# Editing a nanobody against Cmr5

One aspartate stands out at this site on the CRISPR type III-B/RAMP module-associated protein Cmr5 from Chromatiales: it sits in a helix and meets both CDR2 and CDR3 of our 118-residue nanobody. All structures and binding outcomes here are predictions, with no measurements behind them.

Target: MSQIRSHQLAKAAFERVQARSKPQFEACQKAYGALAHKLPVLILQHGLAQATGFLLAKGKDEHIALLNDLAQVLGVPSSGNGDGEALHQRIIEADAAKTMLLTRQALDASGWLKRYVQGVLKVDATGESSFESAAGAE

Starting nanobody: EVQLVESGGGLVQPGRSLTLSCAASGFIFSKYIMGWYRQAPGKQRELVAAIYDLSTKYADSVKGRFTISRDNAKNSIYLQMNSLRPEDTALYYCAALRAAYDDTFGYWGQGTQVTVSS

Predicted complex (target, then binder):
């Protein structure tokens, strides 16, 4: 994948994670961040179809939010919502060559989402805010 | 049909307390981020407190004075407002938001007025 494409994924992931920093979503950040840390491993261990299918089937706000954000980072067209269901459908309909491409792109995208969850939302792999450790610094 | 009905607003003296309630119906309550927002005259609507599952967030200006709580059995949220200040004067809104969607998605109540004045 070219340098320009990697920058496109990173920019899109940054924008989605920034949207999750808005005050109305802050109560959900811990759960969303924990899932974002798991997503690359879910894809590697179970495959893209099963990982996205799990998010869709589980269906809690943090699962659907992460799936929708992944779909938007990958440039999946939607009717205005960043439709994670449309992404999953594309994945299950893909032939072997397309599946390999989508999986590589999804691993890259989920890697950027994970990094920005850590860097922008300050949510670590356990789903705890690193900001909470600053109580001793006050 | 979705309904969010706030109650408990009123006129109170500085330093006093109020409890706001919001009864929700018409949606699967447990799937939503529930919150209290407020809008003072001439200002933008701002988040006061939000709750999702066991996690809460508060505006810096209300931390330590306000407490949000949630009762899924009654489809209700509450805002306990202690040590009220004139700056807390605003129209307070109950809101239900889905994290899965953009910030333009969600439901709002009509608001309940809180006025803090001597």
């Amino acid at each position: 994948m070219s340098q320009i494409r990697s920058h496109q994924l990173a920019k899109a992931a940054f924008e989605r994670v920034q949207a999750r920093s808005k005050p109305q979503f802050e109560a959900c950040q811990k759960a969303y961040g924990a899932l974002a840390h798991k997503l690359p491993v879910l894809i590697l261990q179970h495959g893209l179809a099963q990982a996205t299918g799990f998010l869709l089937a589980k269906g809690k706000d943090e699962h659907i939010a992460l799936l929708n954000d992944l779909a938007q980072v990958l440039g999946v067209p939607s009717s205005g919502n960043g439709d994670g269901e449309a992404l999953h459908q594309r994945i299950i309909e893909a032939d072997a060559a397309k599946t390999m491409l989508l999986t590589r792109q999804a691993l890259d995208a989920s890697g950027w989402l994970k990094r920005y969850v850590q860097g922008v939302l300050k949510v670590d792999a356990t789903g705890e805010s690193s900001f909470e450790s600053a109580a001793g610094a006050e | 049909e979705v309904q969010l009905v706030e109650s408990g607003g009123g006129l109170v003296q500085p330093g006093r307390s109020l409890t706001l309630s919001c009864a929700a119906s018409g949606f699967i309550f447990s799937k939503y981020i529930m919150g209290w927002y407020r809008q003072a005259p001439g200002k933008q609507r701002e988040l006061v407190a939000a709750i999702y599952d066991l996690s809460t967030k508060y505006a810096d200006s209300v931390k330590g004075r306000f407490t949000i709580s949630r009762d899924n059995a009654k489809n209700s949220i509450y805002l306990q407002m202690n040590s009220l200040r004139p700056e807390d004067t605003a129209l307070y809104y109950c809101a239900a938001l889905r994290a899965a969607y953009d910030d333009t998605f969600g439901y709002w109540g009509q608001g309940t007025q809180v006025t803090v004045s001597s």

That aspartate is target Asp61. Numbering runs sequentially along each chain, without an antibody scheme. Each round edits the best nanobody so far, the parent sequence, and is compared with it.

## Round 1: p.Tyr52Glu

Tyr52 in CDR2 lies against target Ala27, Cys28, Asp61 and Glu62, hydrogen-bonding to Glu62. If we introduce p.Tyr52Glu, we see far looser predicted binding. No reliable binding mode emerges, plausibly because an acid replaces a ring beside the target's own acids.

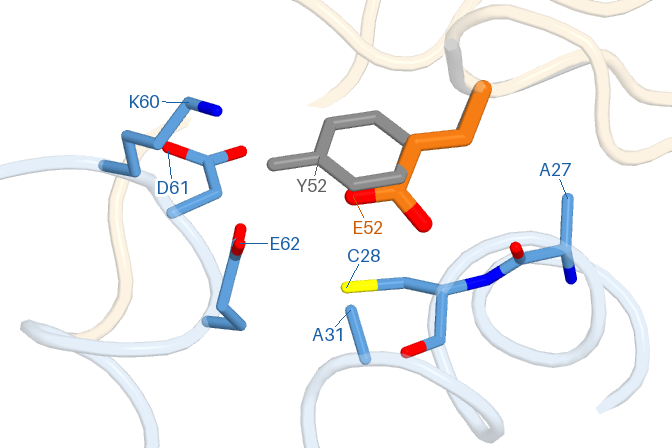
p.Tyr52Glu overlaid on the parent pose near target Asp61 and Glu62, with the old side chain gray, the new orange and target residues blue. The close-ups each come from a single predicted structure, whose polar contacts are dashed; a bond that most other predictions lack is treated as absent in the text.

## Round 2: p.Tyr52Leu

Leucine offers an aliphatic substitute for the ring against target Ala27 and Cys28. In its presence, modelled binding appears greatly diminished. The nanobody cannot be placed with confidence, suggesting that hydrophobicity alone is insufficient.

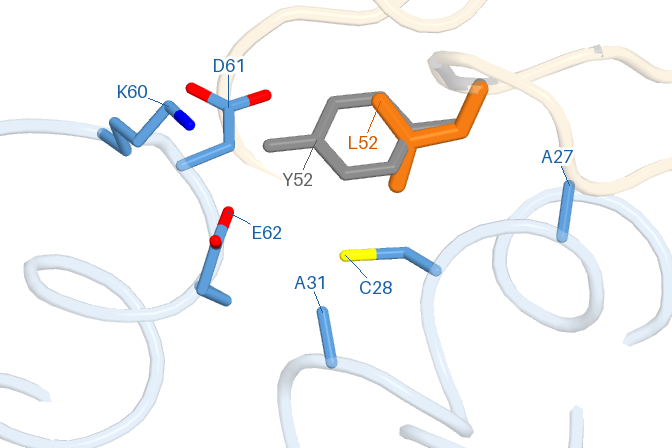
p.Tyr52Leu overlaid on the parent pose beside target Ala27 and Cys28.

## Round 3: p.Ala100Val

Ala100 in CDR3 rests on target Ile64 and Ala65, its backbone hydrogen-bonding to target Asn68. Variant p.Ala100Val is predicted to be strongly affinity-lowering. Its placement is uncertain; a branched side chain may not fit so near the helix.

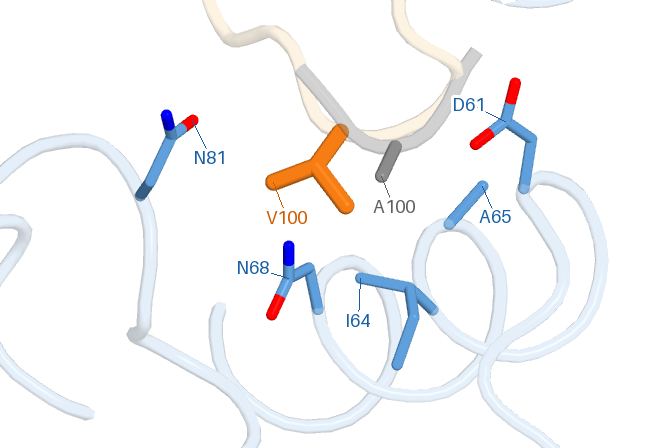
p.Ala100Val with target Ile64, Ala65 and Asn68.

## Round 4: p.Ile33Ser

Ile33 in CDR1 covers target Phe25 and Cys28. Should p.Ile33Ser be adopted, the target is expected to be held far more weakly. No convincing complex results, and small, polar serine probably leaves this hydrophobic patch uncovered.

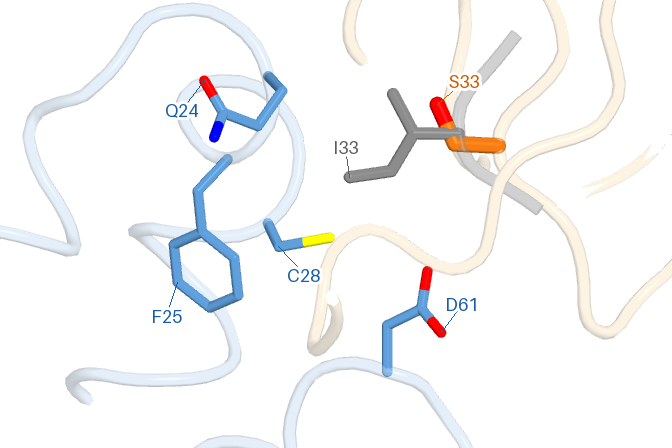
p.Ile33Ser with target Phe25 and Cys28.

## Round 5: p.Ala99Tyr

Ala99 in CDR3 touches target Phe25 and Cys28, while its backbone hydrogen-bonds to target Arg20 and Asp61. Once p.Ala99Tyr is introduced, the nanobody becomes a much weaker predicted binder. It finds no dependable position, perhaps because the ring is too bulky.

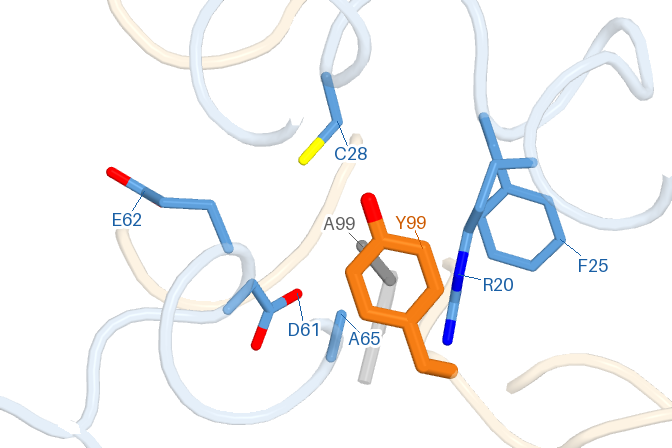
p.Ala99Tyr overlaid on the parent pose among target Arg20, Phe25 and Asp61.

## Round 6: p.Tyr52Phe

This edit removes only the hydroxyl of Tyr52, the residue hydrogen-bonded to target Glu62. If we introduce it, computed binding is far looser. The complex is too uncertain to read, but the result implies that the hydroxyl matters.

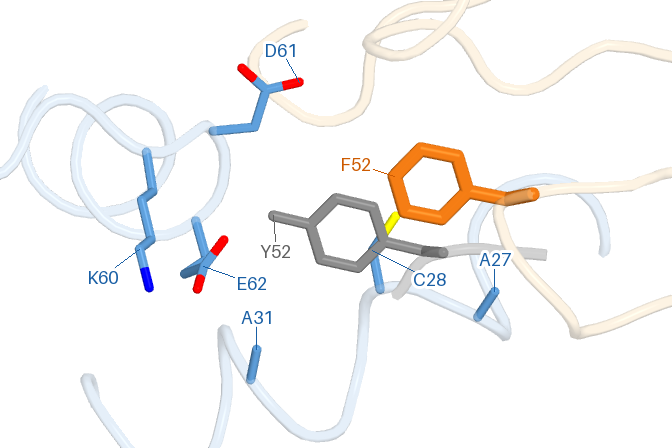
p.Tyr52Phe with target Cys28, Asp61 and Glu62.

## Round 7: p.Lys57Ser

Lys57 in CDR2 leans on target Glu26. In the presence of p.Lys57Ser, predicted binding appears enhanced, and the edit joins the parent sequence. Serine touches the same residue, so the contacts don't explain the gain; a shorter side chain may cost less to immobilize.

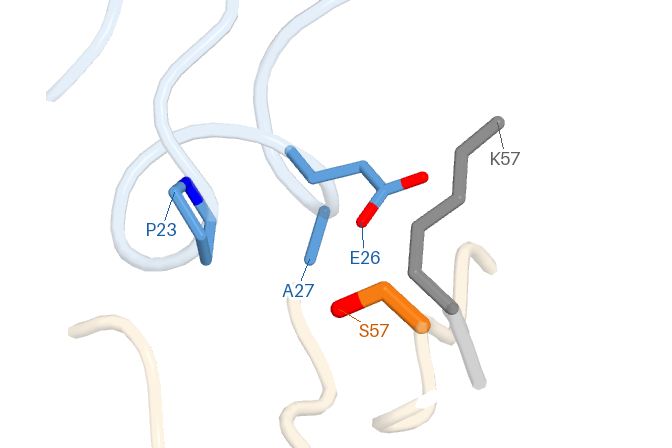
p.Lys57Ser with target Pro23, Glu26 and Ala27.

## Round 8: p.Tyr52Asp

Tyr52 still spans target Ala27, Cys28, Asp61 and Glu62. Variant p.Tyr52Asp is computed to be sharply affinity-lowering. No trustworthy arrangement appears; as with glutamate, lost ring contacts and charge repulsion are likely causes.

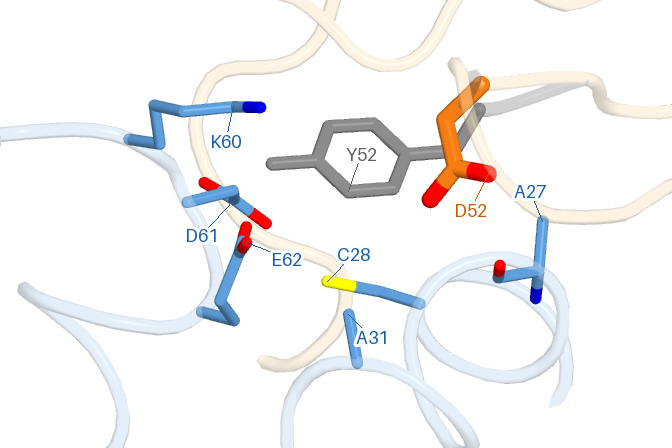
p.Tyr52Asp overlaid on the parent pose near target Asp61 and Glu62.

## Round 9: p.Thr104Asn

Thr104 in CDR3 only grazes target Gln24. Should p.Thr104Asn be adopted, the predicted hold is much weaker. Asn104 has no consistent partner, binder Arg98 loses a hydrogen bond to the backbone of target Gly59, and binder Ala99 picks up target Cys28. Threonine may help shape the loop.

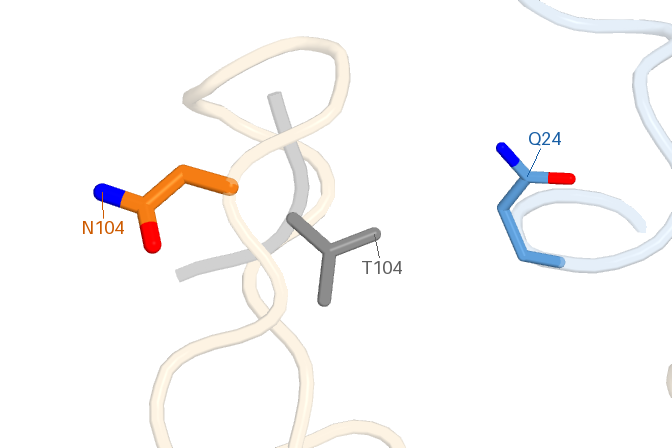
p.Thr104Asn with target Gln24.

## Round 10: p.Ala99Leu

In this parent sequence, Ala99 touches target Phe25 and bonds through its backbone to target Arg20 and Asp61. Once p.Ala99Leu is introduced, the nanobody is modelled as a weaker binder. Leucine keeps those interactions and adds packing against target Arg20, Cys28, Tyr32 and Ala65, but binder Arg98 loses target Gly59. The bulk may displace the loop, though it costs less than tyrosine.

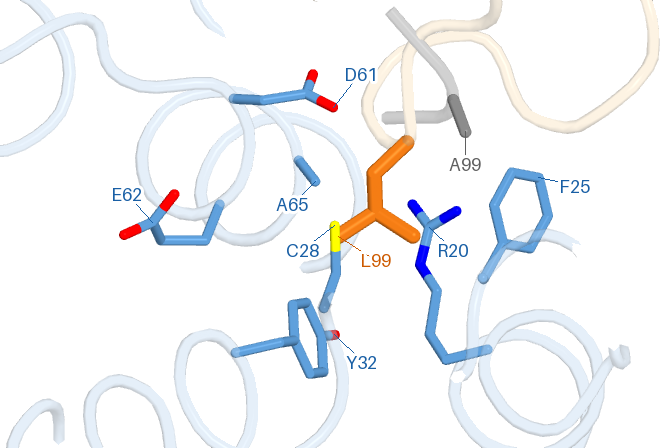
p.Ala99Leu with target Phe25, Cys28, Tyr32 and Ala65.

## Round 11: p.Ala99Pro

Proline alters the backbone through which Ala99 bonds to target Arg20 and Asp61. If we introduce it, expected binding is much looser. It contacts target Cys28 and Asp61 but keeps only the Arg20 hydrogen bond, presumably because it lacks an amide hydrogen. Binder Tyr101 gains target Asn81, while binder Arg98 and Asp102 lose target Gly59 and Arg16, respectively.

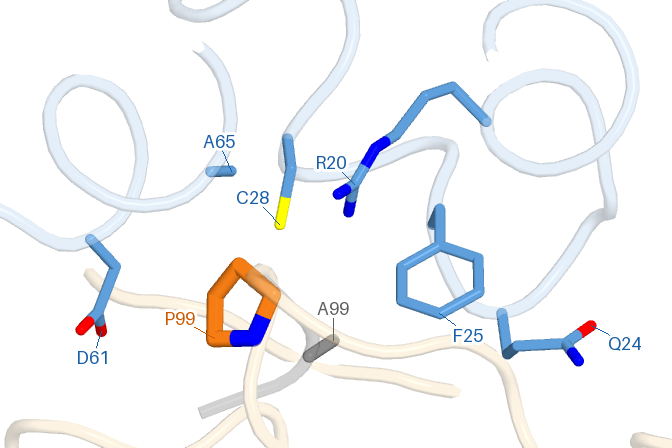
p.Ala99Pro with target Arg20, Cys28 and Asp61.

## Round 12: p.Tyr101Thr

Tyr101 in CDR3 brushes target Ile64 and Asn68. With p.Tyr101Thr present, modelled binding appears severely diminished. Threonine just skims target Asn81, and such faint contacts don't explain so large a loss.

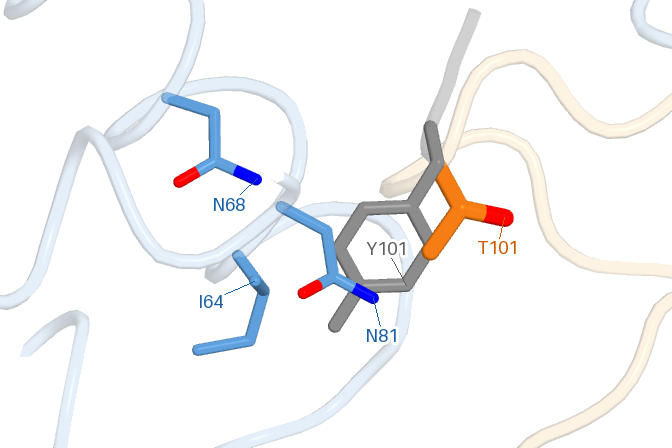
p.Tyr101Thr with target Ile64, Asn68 and Asn81.

## Round 13: p.Leu54Glu

Leu54 in CDR2 makes no persistent target contact. Variant p.Leu54Glu is predicted to be affinity-enhancing and is carried forward. Glutamate makes none either, leaving the gain unexplained, though a charged residue may better suit an exposed position.

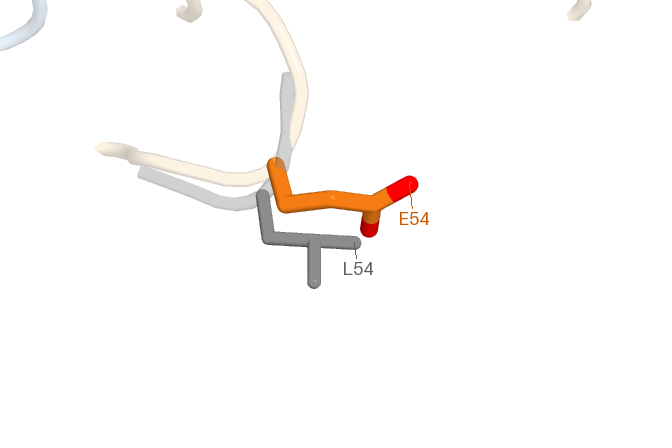
p.Leu54Glu, with no target residue near enough to draw.

## Round 14: p.Tyr52Ser

Besides its earlier contacts, Tyr52 now hydrogen-bonds to the backbone of target Asp61. Should p.Tyr52Ser be adopted, we expect a far weaker hold. The nanobody shifts, and serine scarcely reaches target Ala31 and Glu62. Binder Ile33 and Arg98 lose target Phe25 and Gly59, while binder Ala99 and Asp102 gain target Cys28 and Asn81, respectively. Tyrosine seems to anchor the orientation.

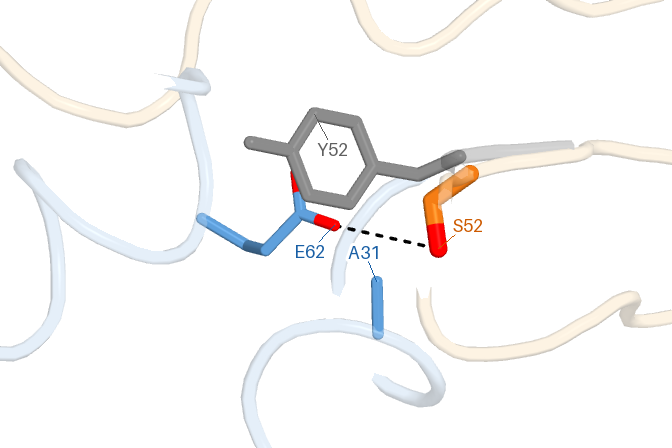
p.Tyr52Ser near target Ala31 and Glu62, with the parent overlaid on the new pose.

## Round 15: p.Ala100Glu

Ala100 sits against target Ile64 and Ala65, its backbone now bonded to target Asp61 and Asn68. Once p.Ala100Glu is introduced, the nanobody becomes a far weaker computed binder. Its position is unresolved. Crowding would fit both this and valine, with charge repulsion possibly contributing here.

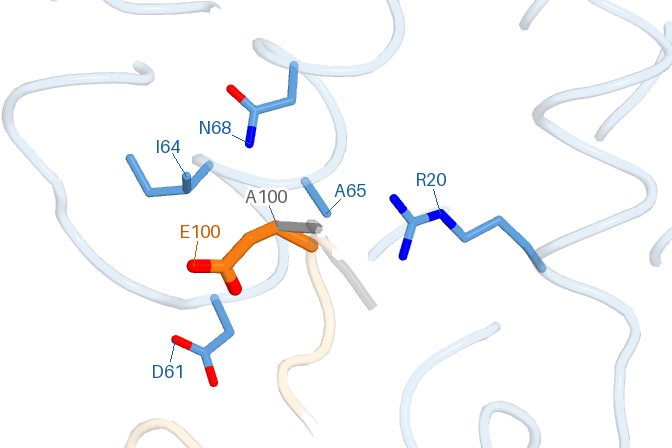
p.Ala100Glu with target Asp61, Ile64, Ala65 and Asn68.

## Round 16: p.Arg98Lys

Arg98 in CDR3 forms a salt bridge with target Asp61 and hydrogen-bonds to the backbone of target Gly59. If we introduce p.Arg98Lys, predicted binding stays about steady, and the parent sequence keeps arginine. Lysine lies against Asp61 without either polar interaction, suggesting that neither is essential.

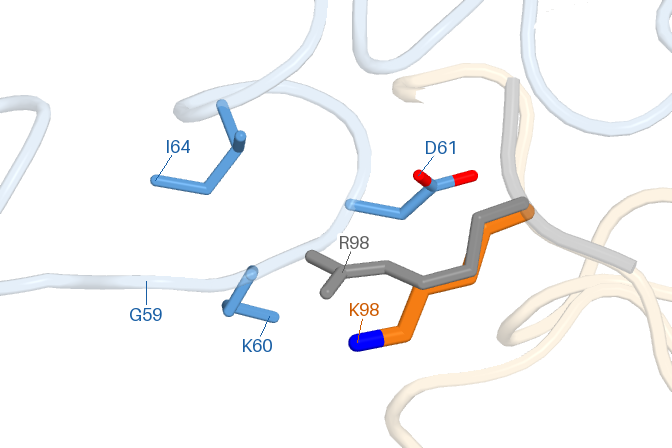
p.Arg98Lys with target Gly59 and Asp61.

## Round 17: p.Asp102Pro

Asp102 in CDR3 forms a salt bridge with target Arg16. In the presence of p.Asp102Pro, modelled binding appears enhanced, and the edit is kept. Proline settles against target Phe25, binder Ala99 trades that residue for target Cys28, and binder Arg98 loses target Gly59. Binder Asp103 now pairs with Arg16, so proline may add nonpolar contact and stiffness without sacrificing charge pairing.

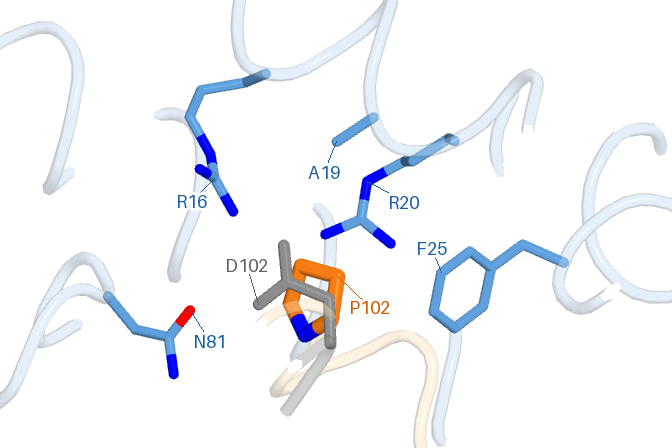
p.Asp102Pro with target Arg16 and Phe25.

## Overall: p.Leu54Glu/p.Lys57Ser/p.Asp102Pro

The best design has a confidently modelled interface and is predicted to bind far better than the start.

Its sequence: EVQLVESGGGLVQPGRSLTLSCAASGFIFSKYIMGWYRQAPGKQRELVAAIYDESTSYADSVKGRFTISRDNAKNSIYLQMNSLRPEDTALYYCAALRAAYPDTFGYWGQGTQVTVSS

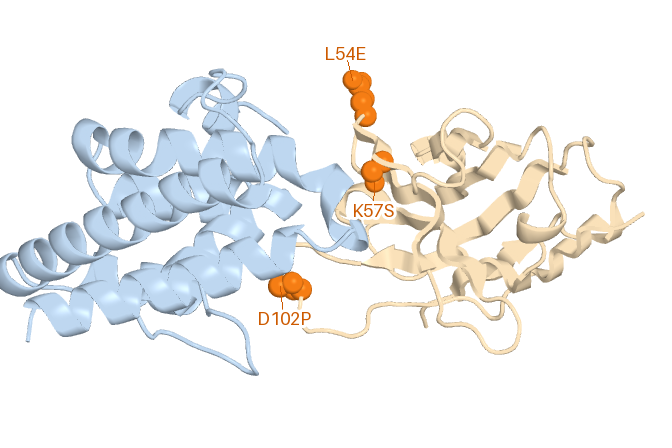
The whole complex, with Cmr5 pale blue, the nanobody pale orange and the side chains of p.Leu54Glu/p.Lys57Ser/p.Asp102Pro as orange spheres.

The predictions favor an interface carried by binder Tyr52, with both ring and hydroxyl, hydrophobic Ile33 over target Phe25 and Cys28, and small Ala99 and Ala100, whose backbones reach target Arg20, Asp61 and Asn68. Around that core, they favor arginine or lysine at binder position 98, glutamate at 54, serine at 57 and proline at 102, and they favor keeping Tyr101 and Thr104 despite their light contacts. They argue against every tested replacement of Tyr52, serine at 33, added bulk at 99 or 100, and proline at 99.